# Antibody Fv variants against a bacterial plasmid stabilization protein

The starting design was an antibody Fv whose heavy chain (HC) lay against the N-terminal segment and helices of its target, a bacterial plasmid stabilization protein, while its light chain (LC) covered neighbouring strands.

Target: MNYAARWQLVVDRDVHKTLQRFPKKDADRILSAIAEMATNPYSGDVSKMRGEREVWRRRVGPYRIFYEVLLPQRTVHIFRLVRRTSTTY

Starting design: VH: QVQLVQSGAEVKKPGASVKVSCKASGYIDYLAQYNWMRQAPGQGLEWMGWILGLNGATKYADKFQGRVTFTLDTSISTAYMELSRLRSDDTAVYYCARGSLGSPEVAYWGQGTLVTVSS VL: DVVMTQSPLSLPVTLGQPASISCRSSQSWRLTRTITFLHWYLQKPGQSPQLLIYKVSNRASGVPDRFSGSGSGTDFTLKISRVEAEDVGVYYCMQNFGLTATFGQGTKLEIK

All structures and outcomes here were computed, not measured. Residues are numbered sequentially along each chain.

## 1. HC Asn55

The first mutant had threonine in place of HC Asn55, which touched target Ala35 and hydrogen-bonded to its backbone. Given this mutation, the model expected weaker binding than for the start.

Threonine still touched Ala35 but lost the bond, and HC contacts with target Asn2 disappeared. In this setting, those losses apparently outweighed new contacts elsewhere with target Val11 and Glu68.

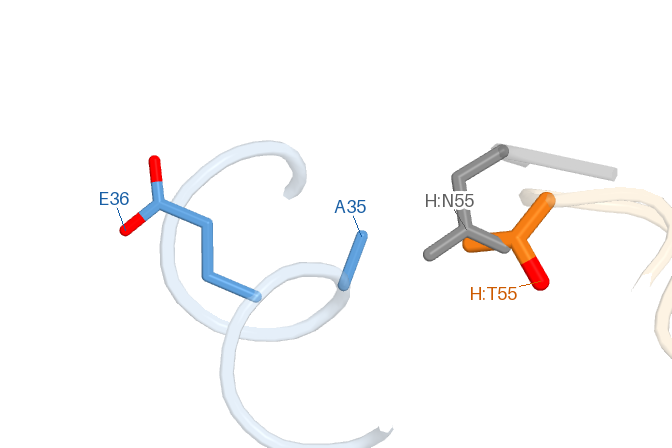
Threonine (orange) in place of HC Asn55 (gray), with target Ala35 and Glu36 (blue). These views use one predicted model apiece and draw its polar contacts as dashes; the description keeps to bonds found in a majority of the models.

## 2. HC Leu101 and LC Arg30

Methionine went in place of HC Leu101, which touched target Leu9 and Val11, and threonine in place of LC Arg30, which had no steady partner. Predicted binding was essentially untouched, and the start remained the running best.

Methionine kept both contacts and a backbone hydrogen bond to Val11, as might be expected of a similarly sized nonpolar residue.

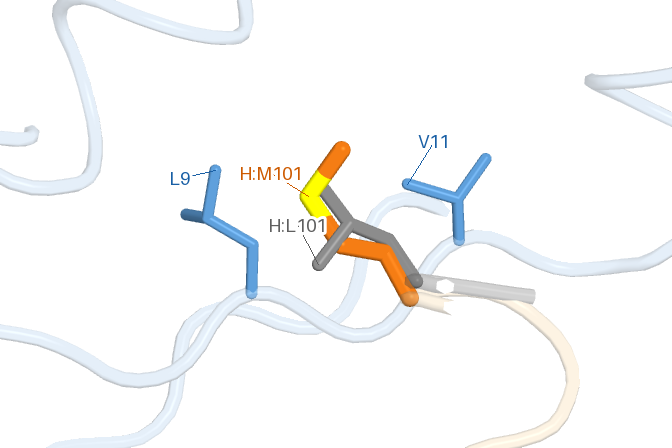
Methionine in place of HC Leu101, with target Leu9 and Val11.

## 3. LC Phe37 and Asn96

This mutant had arginine in place of LC Phe37, which rested on target Val10, and leucine in place of LC Asn96, whose backbone bonded to target Gln8. What the pair did to predicted binding was weaken it greatly.

No reliable binding arrangement emerged. A charge beside nonpolar Val10 may have been costly, but neither mutation was tested alone.

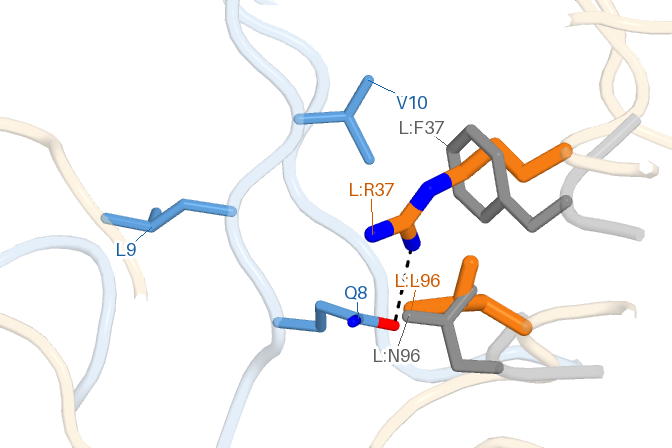
Arginine and leucine in place of LC Phe37 and Asn96, with target Gln8, Leu9 and Val10.

## 4. LC Gly98

Glutamine went in place of LC Gly98, whose backbone bonded to target Gln8. Scoring it suggested far poorer binding.

The model could not place the binder with confidence. This stretch of CDR-L3 may need glycine's small size or backbone freedom to approach the target strand.

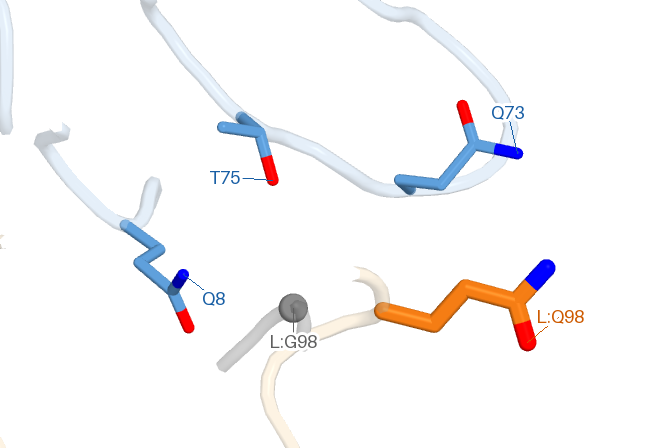
Glutamine in place of LC Gly98, with target Gln8, Gln73 and Thr75.

## 5. HC Ala57 and LC Gly98

Tryptophan in place of HC Ala57, which nestled against target Tyr3 and Ala5, accompanied glutamine in place of LC Gly98, beside target Gln8. With both, the modelled complex seemed far more loosely bound.

Placement was again uncertain. Glutamine alone had already caused a large drop, so tryptophan's effect could not be read.

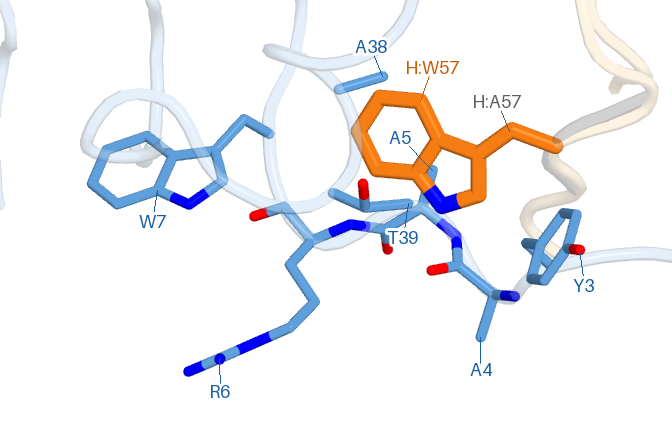
Tryptophan in place of HC Ala57, laid onto the earlier pose, with target residues including Tyr3 and Ala5.

## 6. LC Phe97

Asparagine went in place of LC Phe97, which lay against target Gln73 and Thr75. Given asparagine, the model expected greatly diminished binding.

There was no dependable structure to inspect, but a small polar group probably could not replace the ring's nonpolar surface.

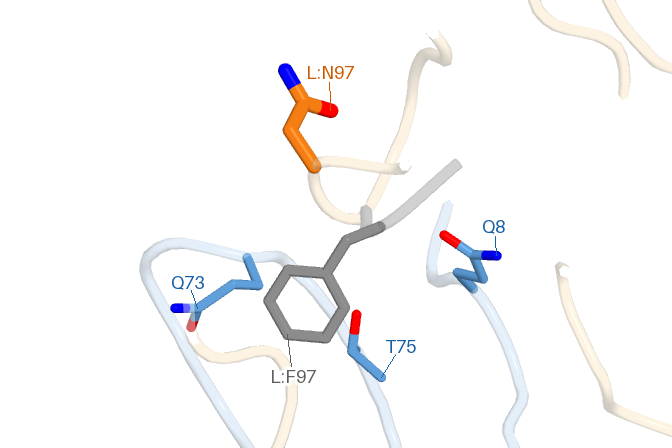
Asparagine in place of LC Phe97, with target Gln8, Gln73 and Thr75.

## 7. LC Phe97

Next came leucine in place of LC Phe97, the ring beside target Gln73 and Thr75. The prediction was that binding would improve, and this mutant became the running best.

Leucine kept both contacts, and HC Leu31 reached target Val11. A smaller nonpolar side chain apparently sufficed, though the contacts did not clearly explain the gain.

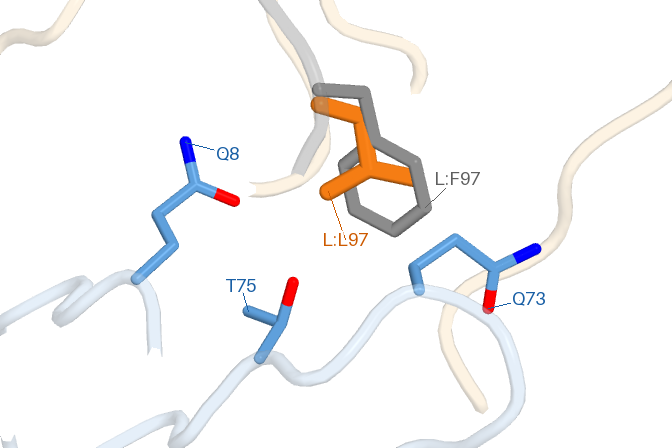
Leucine in place of LC Phe97, with target Gln8, Gln73 and Thr75.

## 8. HC Leu101 and LC Gly98

Valine went in place of both HC Leu101, which touched target Leu9 and Val11, and LC Gly98, which bonded to target Gln8. Their effect on computed binding was to weaken it sharply.

HC Val101 met target His16 instead, LC Val98 only grazed the target, and both positions lost their backbone hydrogen bonds. Crowding at LC position 98 was a plausible cause, though not isolated.

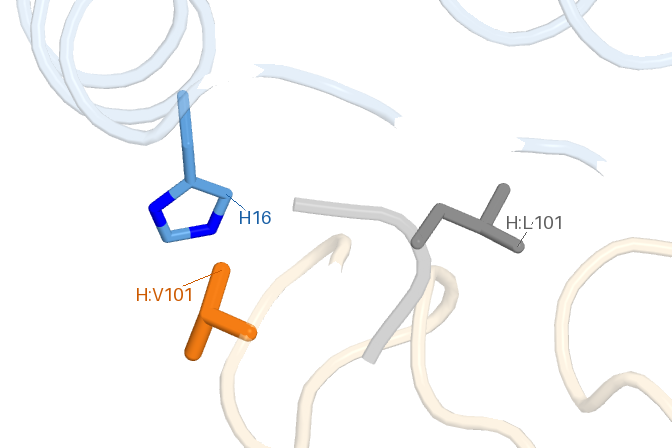
Valine in place of HC Leu101, with target His16 and the old binder laid onto the new pose.

## 9. HC Leu101

This mutant had glycine in place of HC Leu101, removing the side chain beside target Leu9 and Val11. Scoring it suggested better binding, and it was carried forward.

Glycine merely brushed target His16, but HC Ser103 took over the backbone bond to Val11, and HC Glu105 formed a salt bridge with target Arg13. Added flexibility probably let CDR-H3 settle differently.

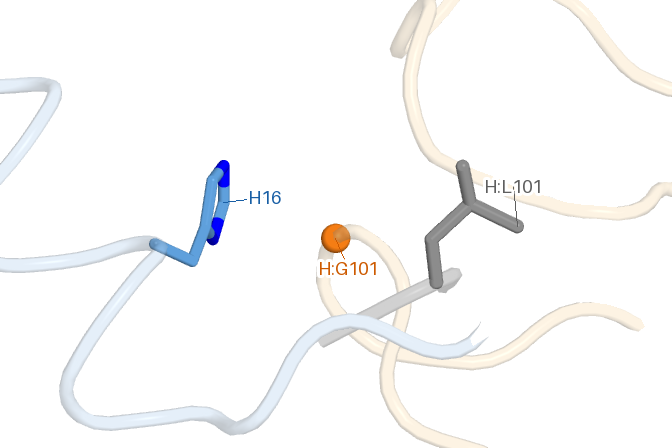
Glycine in place of HC Leu101, with target His16 and the old binder laid onto the new pose.

## 10. LC Gly98

Alanine went in place of LC Gly98, whose backbone now bonded to target Gln8 and Thr75. With alanine, the modelled complex seemed more loosely bound.

Alanine kept the Gln8 bond and touched target Gln73. LC Leu97 traded its packing against Thr75 for a backbone bond, and HC Ser103 let go of target Val11. Even a methyl group seemed to disturb the fit.

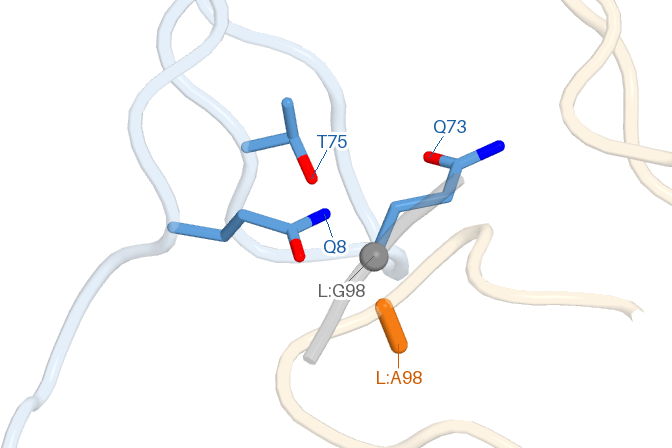
Alanine in place of LC Gly98, with target Gln8, Gln73 and Thr75.

## 11. HC Asp29 and Gly101

Asparagine went in place of HC Asp29 and serine in place of HC Gly101, both originally skimming target His16. Given the pair, the model expected diminished binding.

Serine hydrogen-bonded to His16, but HC Ser103 lost its backbone bond to target Val11, and HC Leu31 left target Leu31. The new bond probably did not repay those losses.

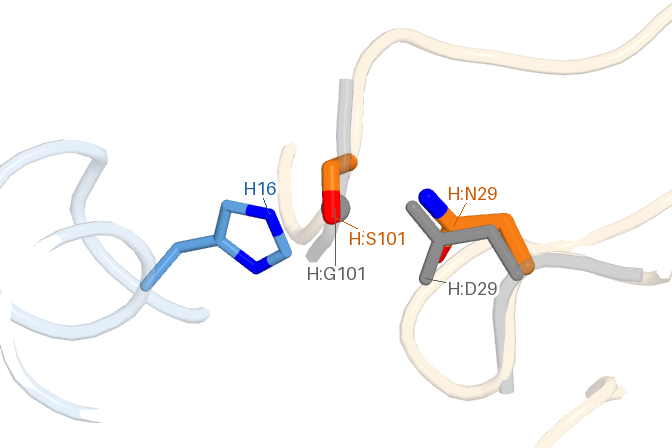
Asparagine and serine in place of HC Asp29 and Gly101, with target His16.

## 12. HC Val106 and LC Phe37

Leucine went in place of both HC Val106, which had no lasting target contact, and LC Phe37, which rested on target Val10. Binding was predicted to improve, and both joined the running best.

LC Leu37 only grazed target Gln8 and Val10, and LC Arg33 lost packing against target Glu68 and Phe79. The contacts did not explain the gain.

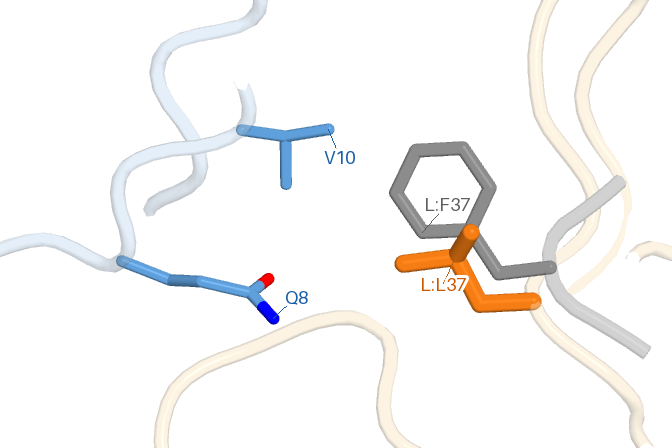
Leucine in place of LC Phe37, with target Gln8 and Val10.

## 13. HC Tyr30 and LC Lys55

This mutant had phenylalanine in place of HC Tyr30, then without a steady partner, and glutamate in place of LC Lys55, which brushed target Asp12. What they did to predicted binding was leave it about as it was, and neither was kept.

Neither new residue engaged the target consistently, which may explain why even a charge reversal was tolerated.

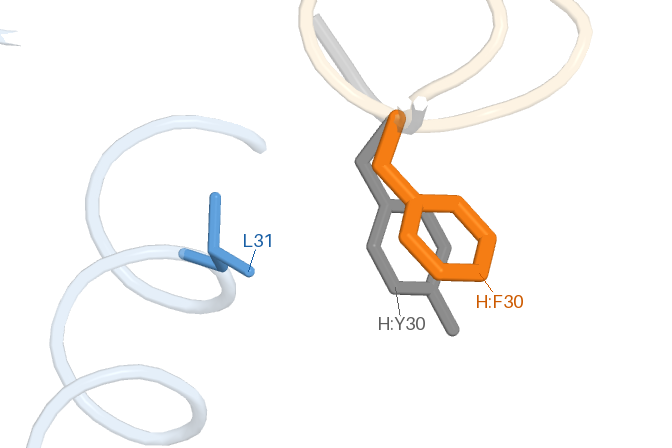
Phenylalanine in place of HC Tyr30, with target Leu31.

## 14. HC Gly53 and Asn55

Valine went in place of HC Gly53, which lacked a regular contact, and threonine in place of HC Asn55, by now hydrogen-bonded to target Tyr3. Scoring the pair suggested better binding, making this the running best.

Threonine touched target Ala35, HC Leu52 reached target Leu9, and LC Lys55 formed a salt bridge with target Asp12. Valine made no steady contact but may have reshaped CDR-H2. Since threonine alone had fared worse in mutant 1, its effect may depend on valine or the intervening mutations.

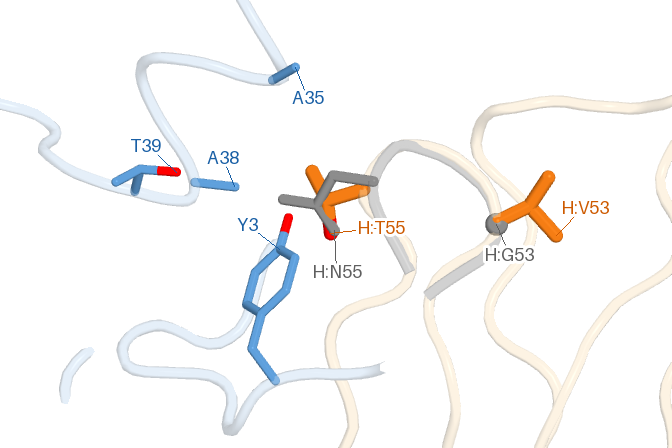
Valine and threonine in place of HC Gly53 and Asn55, with target Tyr3, Ala35, Ala38 and Thr39.

## 15. LC Gly98

Proline went in place of LC Gly98, still bonded to target Gln8 and Thr75. With proline, the modelled complex seemed far more loosely bound.

Proline touched target Gln73 but lost both bonds, and LC Asn96 lost its bond to Gln8, although LC Leu99 gained one. Proline's rigid ring and missing amide hydrogen probably disrupted the backbone pairing.

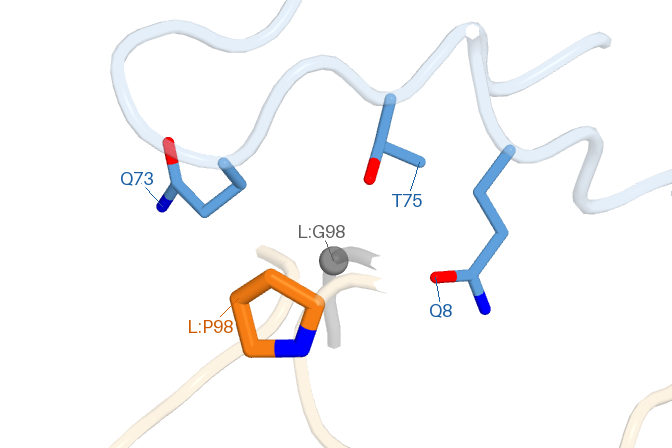
Proline in place of LC Gly98, with target Gln8, Gln73 and Thr75.

## 16. LC Leu97

Phenylalanine returned in place of LC Leu97, which lay against target Gln73 and Thr75. Given this reversal, the model expected roughly unaltered binding, so leucine stayed.

The ring added a contact with target Leu70 while LC Gly98 lost its Thr75 bond, perhaps an even trade. Leucine's earlier advantage apparently depended on the surrounding design.

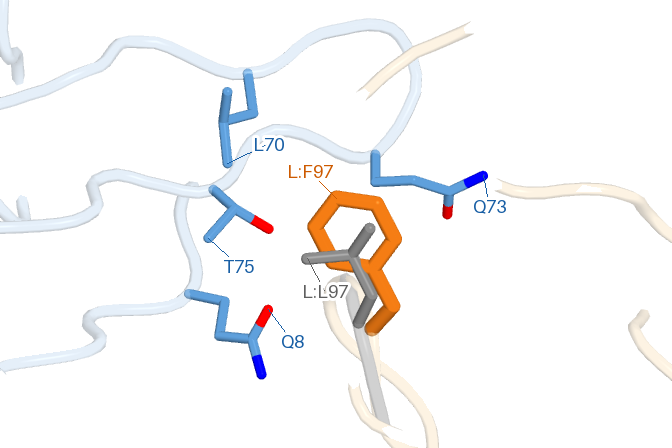
Phenylalanine in place of LC Leu97, with target Gln8, Leu70, Gln73 and Thr75.

## 17. LC Ile35

Valine went in place of LC Ile35, which leaned on target His77. The prediction was that binding would be largely untouched, and isoleucine stayed.

The His77 contact and the salt bridge to target Asp12 disappeared, while LC Thr34 reached target Leu70, possibly compensating.

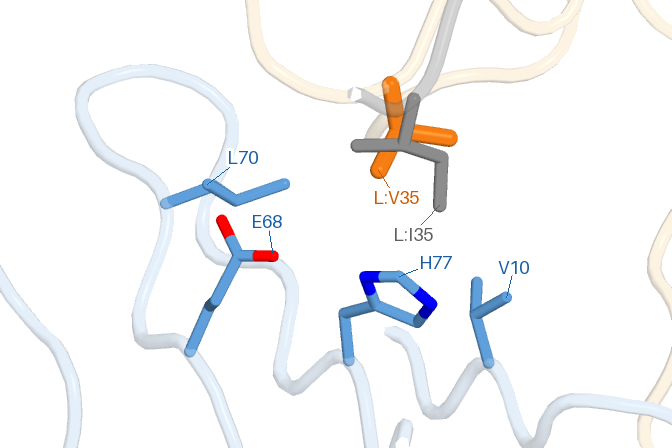
Valine in place of LC Ile35, with target Val10, Glu68, Leu70 and His77.

## What the predictions favored

The overall best was mutant 14, predicted to bind far better than the start, with a confidently modelled interface. It carried HC Val53, Thr55, Gly101 and Leu106, and LC Leu37 and Leu97.

Final design: VH: QVQLVQSGAEVKKPGASVKVSCKASGYIDYLAQYNWMRQAPGQGLEWMGWILVLTGATKYADKFQGRVTFTLDTSISTAYMELSRLRSDDTAVYYCARGSGGSPELAYWGQGTLVTVSS VL: DVVMTQSPLSLPVTLGQPASISCRSSQSWRLTRTITLLHWYLQKPGQSPQLLIYKVSNRASGVPDRFSGSGSGTDFTLKISRVEAEDVGVYYCMQNLGLTATFGQGTKLEIK

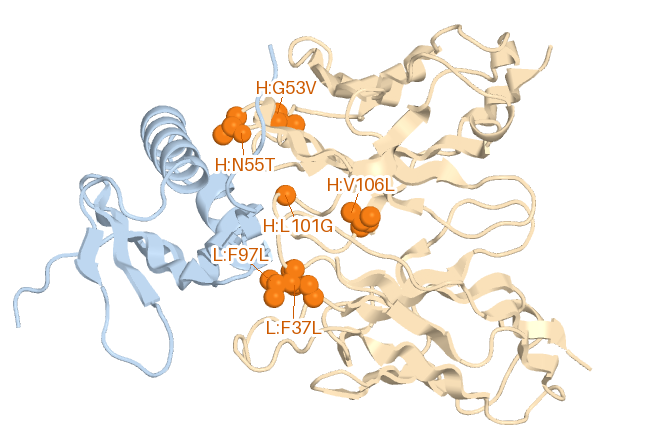
The final complex, with the target pale blue, the binder pale orange and side chains differing from the start as orange spheres.

Backbone hydrogen bonds ran through this interface, joining HC Thr58 to target Tyr3 and Ala5, HC Gly102 to target Val11, and LC Asn96 and Gly98 to target Gln8. Around them, HC Leu31, Leu52 and Leu54 and LC Leu99 supplied nonpolar packing.

The predictions favored glycine at LC 98 and HC 101, probably to let those loops pair with the target, and a nonpolar side chain at LC 97. Leucines at HC 106 and LC 37 were favored as a pair, as were HC Val53 and Thr55. They disfavored every replacement tried at LC 98, asparagine at LC 97, and arginine at LC 37 combined with leucine at LC 96.